# Engineering a nanobody against a Nitrospira DUF3253 protein

The target was a DUF3253 domain-containing protein from an unclassified Nitrospira, or possibly one domain of it.

Target sequence: MDTTTLIGRVKVTLEQAGTDCPLEEMMDLCPDLTWNQMFLAIDDLSRRGEVQLTMEADRTYRVQVRRAEAS

Starting nanobody: QVQLVESGGGLVQPGGSLRLSCAASGSTSGIYIMGWYRQAPGKQRELVAHIIIYYTTVYADSVKGRFTISRDNAKNTVYLQMNSLKPEDTAVYYCNEQNFDDTKYYKLREAAANSWGQGTQVTVSS

Predicted complex (target, then binder):
């Protein structure tokens, strides 16, 4: 799977999951991806300012669609 | 096998700034998380910041907007720029790294033993 297709797949999946999703749930929703592929896609989306990762108190990560400032 | 060396700690007044460095040596290839944790006396070690691969950063709520994690891939070094320091930021700061498996069944891991540096003391005192 090329990088552009990989990133698009993860972006669509996050949008369908409601803009905020536990990272391990993203893996369940993309059963054909490895952790390396998931992190590479998230890293590129983060570079574009489209997503962010946060860590919960229980040390799990969430992937969130990044909101642009109102302007 | 990766070895981590922290530096840059010290004594600073409230409102001041420090920049911590964590130099990684050894087998540093592959995809991994690097980050900073801190431990104050009588408290559990807590996450301060992670950087994943190149661009993805995660911060504890208590440091958002004040601390910035960055990475120099050419030097295998991670930095923590700490601004607007407060007395509650006083702690020993530890660098940590975590590598990822290229399989679906790998669960996200907390840092393994021997993936920690020795720590660097940061003291914010009025």

All structures and binding outcomes here came from computation, and none was measured. Residues are numbered sequentially along each chain, not by an antibody scheme.

The target site combined a helical surface, bearing Trp35, Asn36, Phe39, Leu40 and Asp43, with strands bearing Leu53, Met55 and Tyr61. The nanobody's second binding loop, CDR2, spanned both parts and hydrogen-bonded to target Asp43 through its backbone. CDR3 lay against target Trp35 and Phe39, and CDR1 against target Asn36 and Leu40.

Each trial was compared with the baseline, the best design up to that point. Below, residues belong to the nanobody unless marked as the target's.

## Trial 1: Ile31Tyr, Thr56Tyr, Asp102Val, Tyr106Glu

Together, these mutations were expected to hurt binding, and they were dropped. In the baseline, Thr56 hydrogen-bonded to target Asp43 and Ser46, and Asp102 to target Thr34 and Asn36. Ile31 rested on target Asn36 and Leu40, and Tyr106 on target Trp35. Valine cannot make aspartate's side-chain hydrogen bonds, but the variant could not be placed reliably, so the cause stayed uncertain.

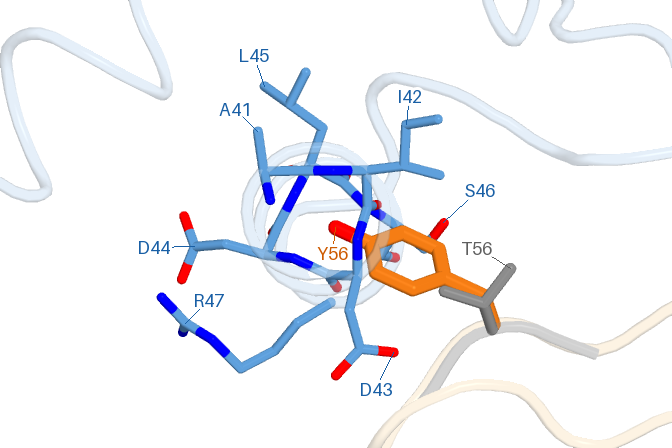
Thr56Tyr overlaid on the earlier pose near target Asp43 and Ser46, with the old side chain gray, the new one orange and target residues blue. Each close-up shows one of several predicted models, with close polar atoms joined by dashes; the description keeps to bonds found in a majority of the models.

## Trial 2: Ile53Ser, Tyr54Glu, Phe100Val, Lys104Pro

This set was expected to make little difference, and the baseline stood. Ile53 had packed against target Phe39, Leu40 and Asp43; serine kept only Asp43 but added a hydrogen bond to it, perhaps offsetting the loss. Glu54 preserved the backbone bond to target Asp43, an interaction that does not use the side chain. Val100 still met target Phe39, and position 104 remained peripheral.

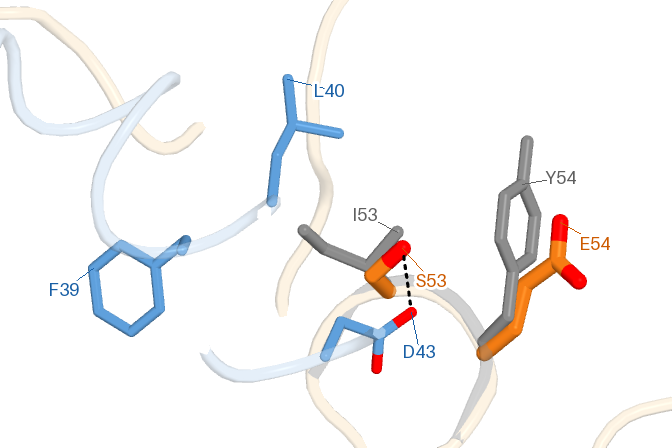
Ile53Ser and Tyr54Glu beside target Phe39, Leu40 and Asp43.

## Trial 3: Tyr55Arg, Thr57Leu, Thr103Met, Tyr106Leu

The combination was expected to hurt and was not kept. Both threonines had only grazed the target, whereas Tyr55 lay against target Asp43 and Arg47, and Tyr106 against target Trp35. Losing those aromatic rings may have mattered, although no dependable pose emerged to show the new contacts.

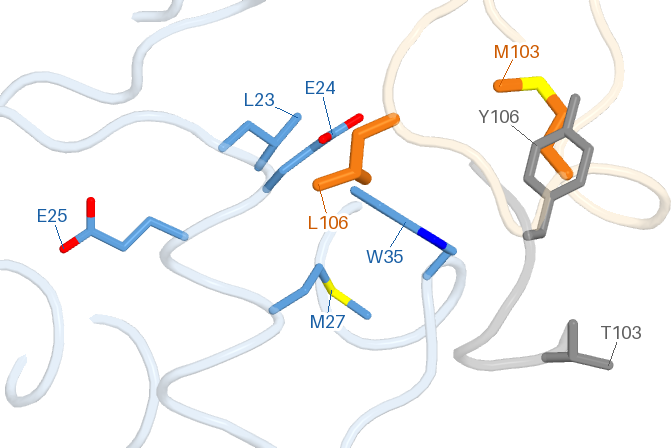
Tyr106Leu and Thr103Met overlaid on the earlier pose near target Glu24, Met27 and Trp35.

## Trial 4: Ile52Pro, Tyr55Phe, Phe100Leu, Tyr106Phe

These changes were also expected to hurt, leaving the baseline in place. Ile52 and Phe100 had both packed against target Phe39. The tyrosines lost only their hydroxyl groups, but proline restricts the backbone and could have distorted CDR2. With the variant's placement unresolved, this remained a conjecture.

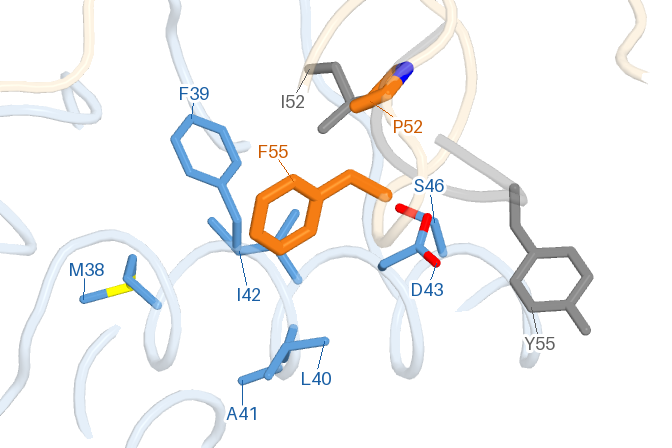
Tyr55Phe and Ile52Pro overlaid on the earlier pose near target Phe39 and Asp43.

## Trial 5: Ile33Met, Tyr55Leu, Thr103Glu, Tyr106Phe

This group was expected to hurt and was discarded. Ile33 and Thr103 had been marginal to the interface, unlike the two tyrosines. Leucine may have been a poor substitute for the flat ring of Tyr55 against target Arg47, but the modelled complex was too uncertain to tell.

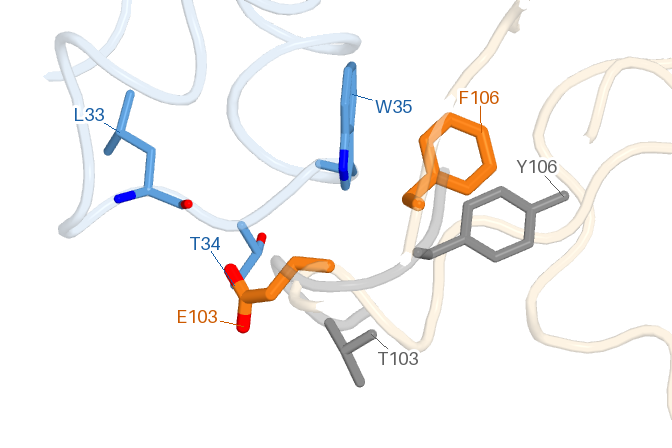
Tyr106Phe and Thr103Glu with target Leu33, Thr34 and Trp35.

## Trial 6: Tyr55Leu, Phe100Trp

Pairing Tyr55Leu with Phe100Trp was expected to hurt, so neither was retained. Again there was no reliable pose, this time with Tyr106 intact. The loss of Tyr55's ring beside target Asp43 and Arg47, the bulkier tryptophan near target Phe39, or both could have been responsible.

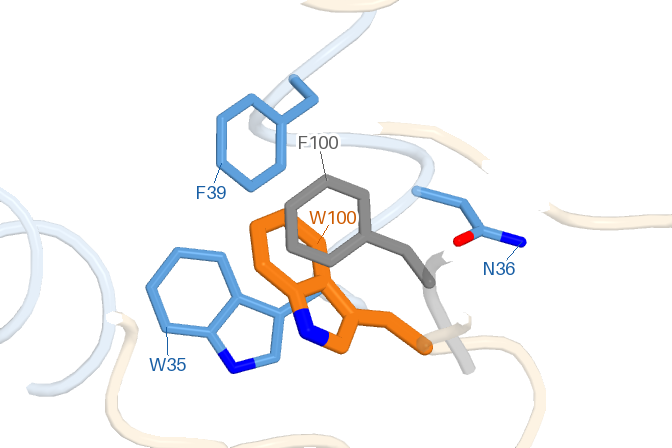
Phe100Trp with target Trp35, Asn36 and Phe39.

## Trial 7: Ile52Glu, Thr56Asn, Val58Arg, Glu110Tyr

These mutations were expected to hurt and were set aside. Ile52 had contacted target Phe39, and Val58 target Leu53, Met55 and Tyr61. Burying charges on such nonpolar surfaces is usually costly because they must shed water. That explanation was plausible but unconfirmed, since the other positions changed too and no trustworthy pose resulted.

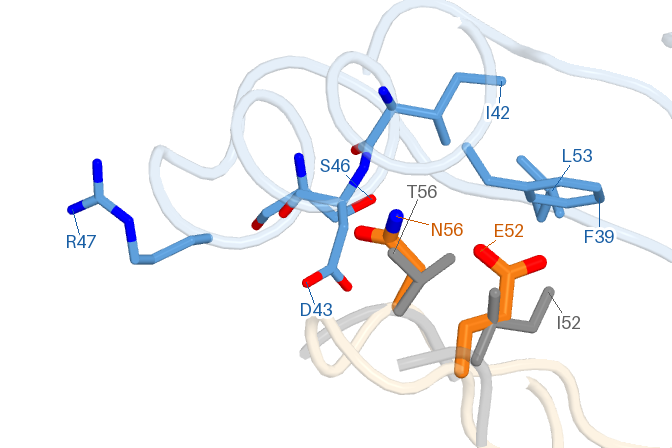
Thr56Asn and Ile52Glu overlaid on the earlier pose near target Phe39, Asp43 and Ser46.

## Trial 8: Ile33Phe

Ile33Phe was expected to leave binding about the same and was not adopted. Isoleucine had just brushed target Tyr61, and the larger phenylalanine packed against it. Extra contact alone was therefore not enough to improve the prediction.

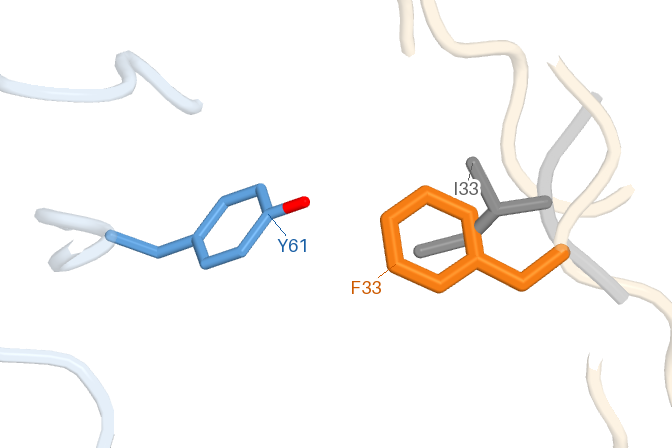
Ile33Phe beside target Tyr61.

## Trial 9: Val58Phe

Val58Phe was expected to help, and it entered the baseline. Phenylalanine kept valine's contacts with target Leu53, Met55 and Tyr61 and also reached target Thr54. Its broad ring probably covered this largely hydrophobic strand surface more fully.

The nanobody also shifted. His50 now packed against target Met55, which framework Leu47 left, and Tyr105 settled on target Trp35 and Phe39. Asp102 lost its hydrogen bond to target Asn36. The predicted gain belonged to this one mutation, but may have arisen partly through the rearrangement.

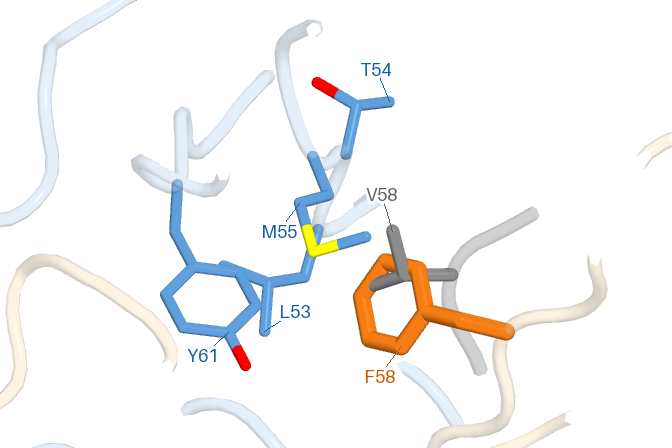
Val58Phe with target Leu53, Thr54, Met55 and Tyr61.

## Trial 10: Tyr105Leu

Little change was expected from Tyr105Leu, so tyrosine stayed. Leucine packed against the same target residues, Trp35 and Phe39, suggesting that this contact needed neither an aromatic ring nor a hydroxyl group.

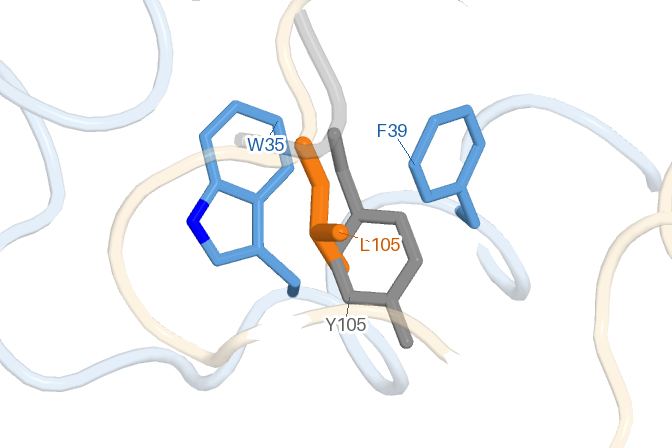
Tyr105Leu beside target Trp35 and Phe39.

## Trial 11: Ile52Leu, Tyr54Val, Tyr55Glu, Tyr106Ser

This set was expected to hurt greatly and was rejected. In the new baseline, Tyr106 packed against target Glu24, Trp35 and Thr60 and paired its backbone with that of target Tyr61. Serine offered far less surface, while Glu55 may have been repelled by target Asp43. No credible pose was available to separate these effects from those at 52 and 54.

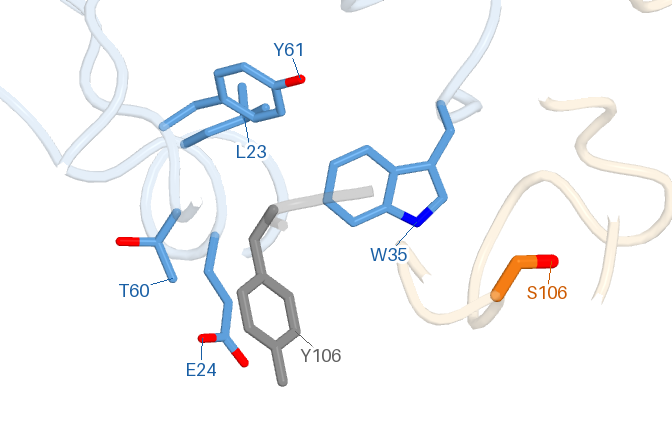
Tyr106Ser overlaid on the earlier pose near target Glu24, Trp35, Thr60 and Tyr61.

## Trial 12: Tyr54Ser, Phe58Val, Asp102Asn, Lys104Pro

Taken together, these changes were expected to hurt, and none was kept. Back as valine, position 58 lost target Thr54 and Met55, and the pose shifted. Ser54 retained the backbone bond to target Asp43, Asn102 gained a hydrogen bond to target Asn36, and Pro104 made only glancing contact. The result agreed with the value of Phe58 in trial 9, without isolating it.

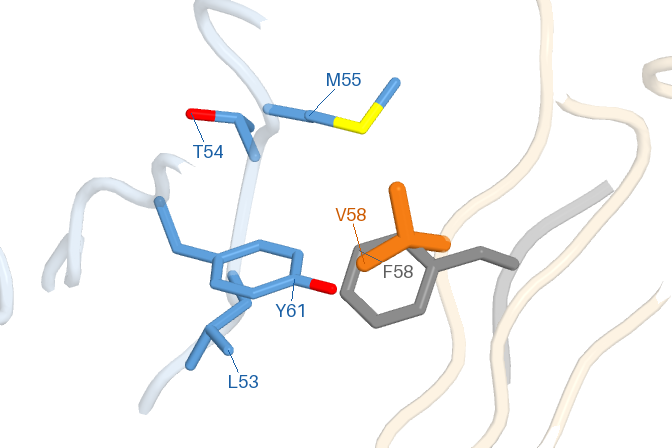
Phe58Val with target Leu53, Thr54, Met55 and Tyr61.

## Trial 13: His50Ile, Phe58Met, Tyr105Phe, Tyr106Pro

This combination was expected to hurt, and the baseline held. Met58 reached the same target residues as phenylalanine. However, Ile50 could not replace histidine's hydrogen bond to target Tyr61, and Pro106, which has no amide hydrogen, lost the backbone pairing with that residue. Phe105 left target Phe39 and only skimmed target Trp35. Weaker anchoring at target Tyr61 was one possible cause.

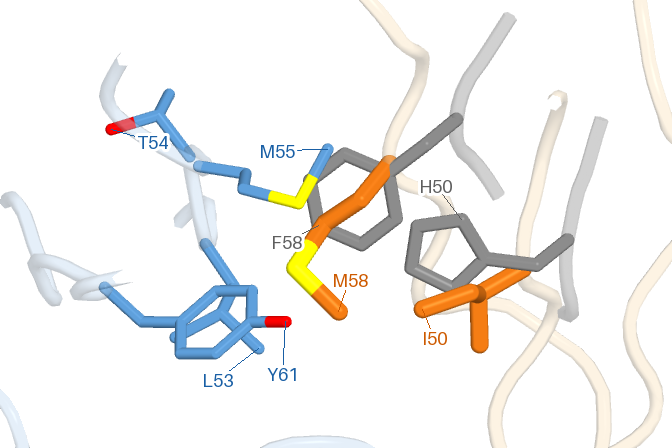
Phe58Met and His50Ile with target Leu53, Thr54, Met55 and Tyr61.

## Trial 14: Ile53Asp

On its own, Ile53Asp was expected to hurt, so isoleucine remained. Aspartate gave up the packing against target Phe39 and Leu40 and put a negative charge close to target Asp43. Serine had lost the same packing in trial 2 with no net penalty, albeit among other mutations, which made charge repulsion the likelier explanation.

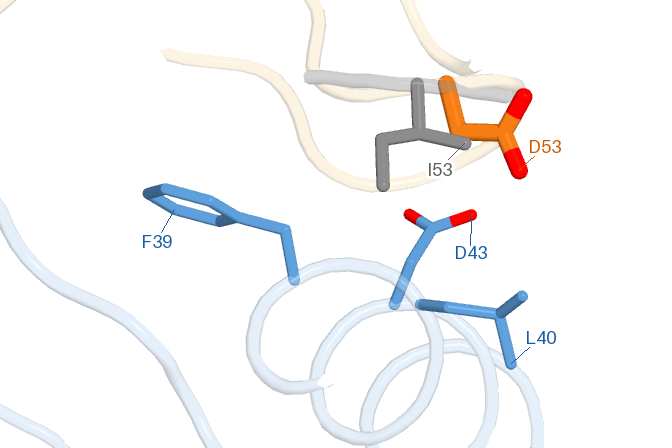
Ile53Asp beside target Phe39, Leu40 and Asp43.

## Trial 15: Tyr55Glu, Tyr106Lys

Tyr55Glu with Tyr106Lys was expected to hurt severely, and both were dropped. Charged chains replaced the rings that had lain against target Asp43 and Arg47 and against target Glu24, Trp35 and Thr60. The variant could not be positioned with confidence. Like trial 11, it combined Glu55 with the loss of Tyr106, so their contributions remained entangled.

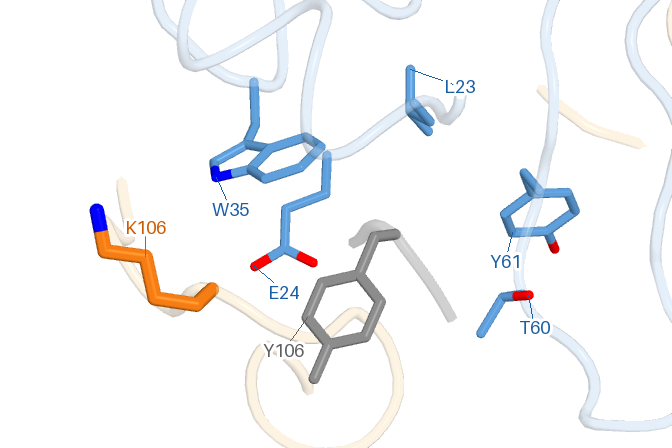
Tyr106Lys overlaid on the earlier pose near target Glu24, Trp35, Thr60 and Tyr61.

## Trial 16: Thr56Leu, Lys104Arg

Thr56Leu with Lys104Arg was expected to help, and both joined the baseline. Leucine surrendered threonine's side-chain hydrogen bond to target Asp43 but packed against target Ile42 and Asp43 as well as Leu53. Arg104 only grazed target Trp35, where lysine had made no steady contact, and Tyr105 lost its packing on target Trp35 and Phe39. Better hydrophobic filling between helix and strand seemed the likelier benefit, though neither mutation was tested alone.

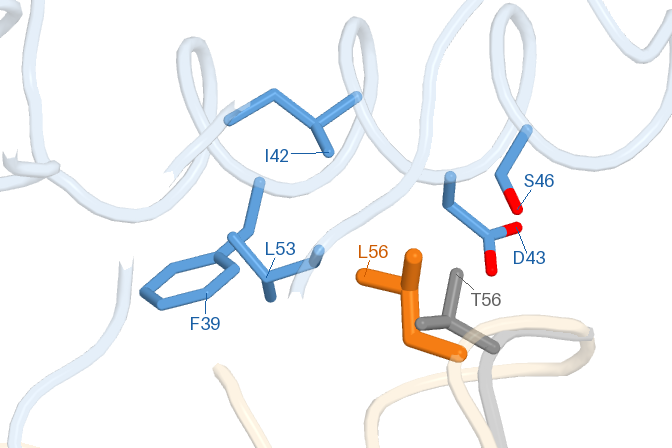
Thr56Leu with target Ile42, Asp43 and Leu53.

## Trial 17: Glu110Tyr

Glu110Tyr was expected to hurt and was not carried forward. Glutamate had lightly touched target Arg59, whereas tyrosine found no stable partner. The pose shifted, with His50 and Leu108 leaving target Met55 and new hydrogen bonds forming to target Asp58 and Arg59. Losing a charge attraction may have contributed, although so faint a contact did not fully explain the result.

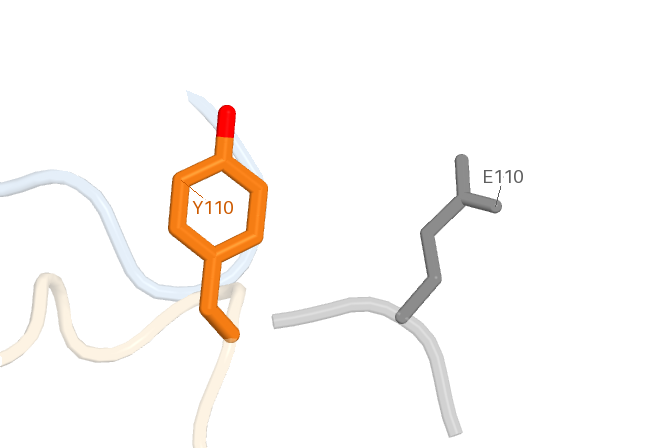
Glu110Tyr, with the old binder overlaid on the new pose and no target residue near enough to draw.

## Trial 18: Gln98Gly, Phe100Met, Tyr106Gly, Leu108Tyr

These mutations were expected to help, and all were kept. Flexible Met100 retained phenylalanine's contacts with target Phe39 and Tyr61 and added target Trp35. Tyr108 preserved the backbone pairing with target Arg59 while exchanging packing on target Met55 for Tyr61. Position 98 had no steady contact before or after. Tyr106 by now touched the target only lightly, which may explain why glycine was tolerated. No single mutation could be given the credit.

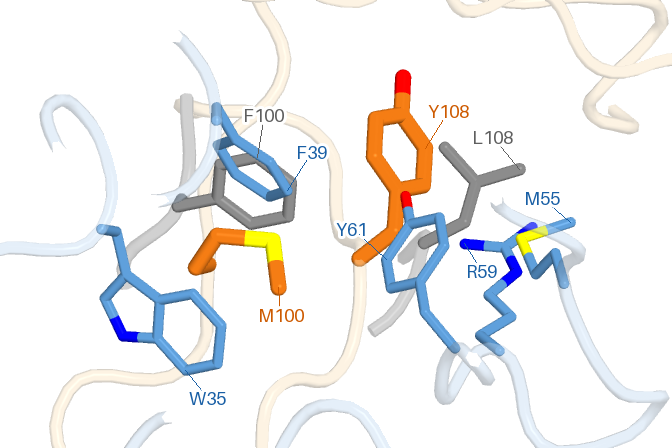
Leu108Tyr and Phe100Met with target Trp35, Phe39, Met55, Arg59 and Tyr61.

## The resulting design

The best design overall came from trial 18: QVQLVESGGGLVQPGGSLRLSCAASGSTSGIYIMGWYRQAPGKQRELVAHIIIYYLTFYADSVKGRFTISRDNAKNTVYLQMNSLKPEDTAVYYCNEGNMDDTRYGKYREAAANSWGQGTQVTVSS

It carried Thr56Leu, Val58Phe, Gln98Gly, Phe100Met, Lys104Arg, Tyr106Gly and Leu108Tyr. It was predicted to be a far better binder than the starting nanobody, with moderate confidence in the modelled interface.

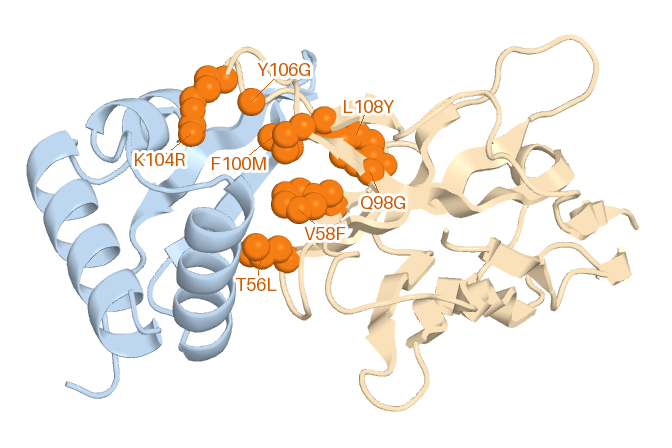
The final complex, with the target pale blue, the binder pale orange and side chains that differ from the start as orange spheres.

## What this target wants from a binder

The predictions favored hydrophobic coverage of the target's strands and neighboring helix. The clearest case was phenylalanine at 58, over target Leu53, Met55 and Tyr61. Leucine at 56 beside target Ile42, methionine at 100 among the target's aromatic rings, and tyrosine at 108 against target Arg59 and Tyr61 were favored within combinations. Isoleucines at 52 and 53 covered target Phe39.

Polar contacts framed this packing. In the favored design, the backbone at 54 to 56 hydrogen-bonded to target Asp43, and His50 to target Tyr61. Target Arg59 paired with the backbone at 108 and formed a salt bridge with Glu110.

The predictions argued against aspartate at 53, next to target Asp43, and against exchanging Glu110 for tyrosine. Less directly, they disfavored charges at 52 and 58 and supported keeping Tyr55: every variant lacking it fared worse, although it was never mutated alone.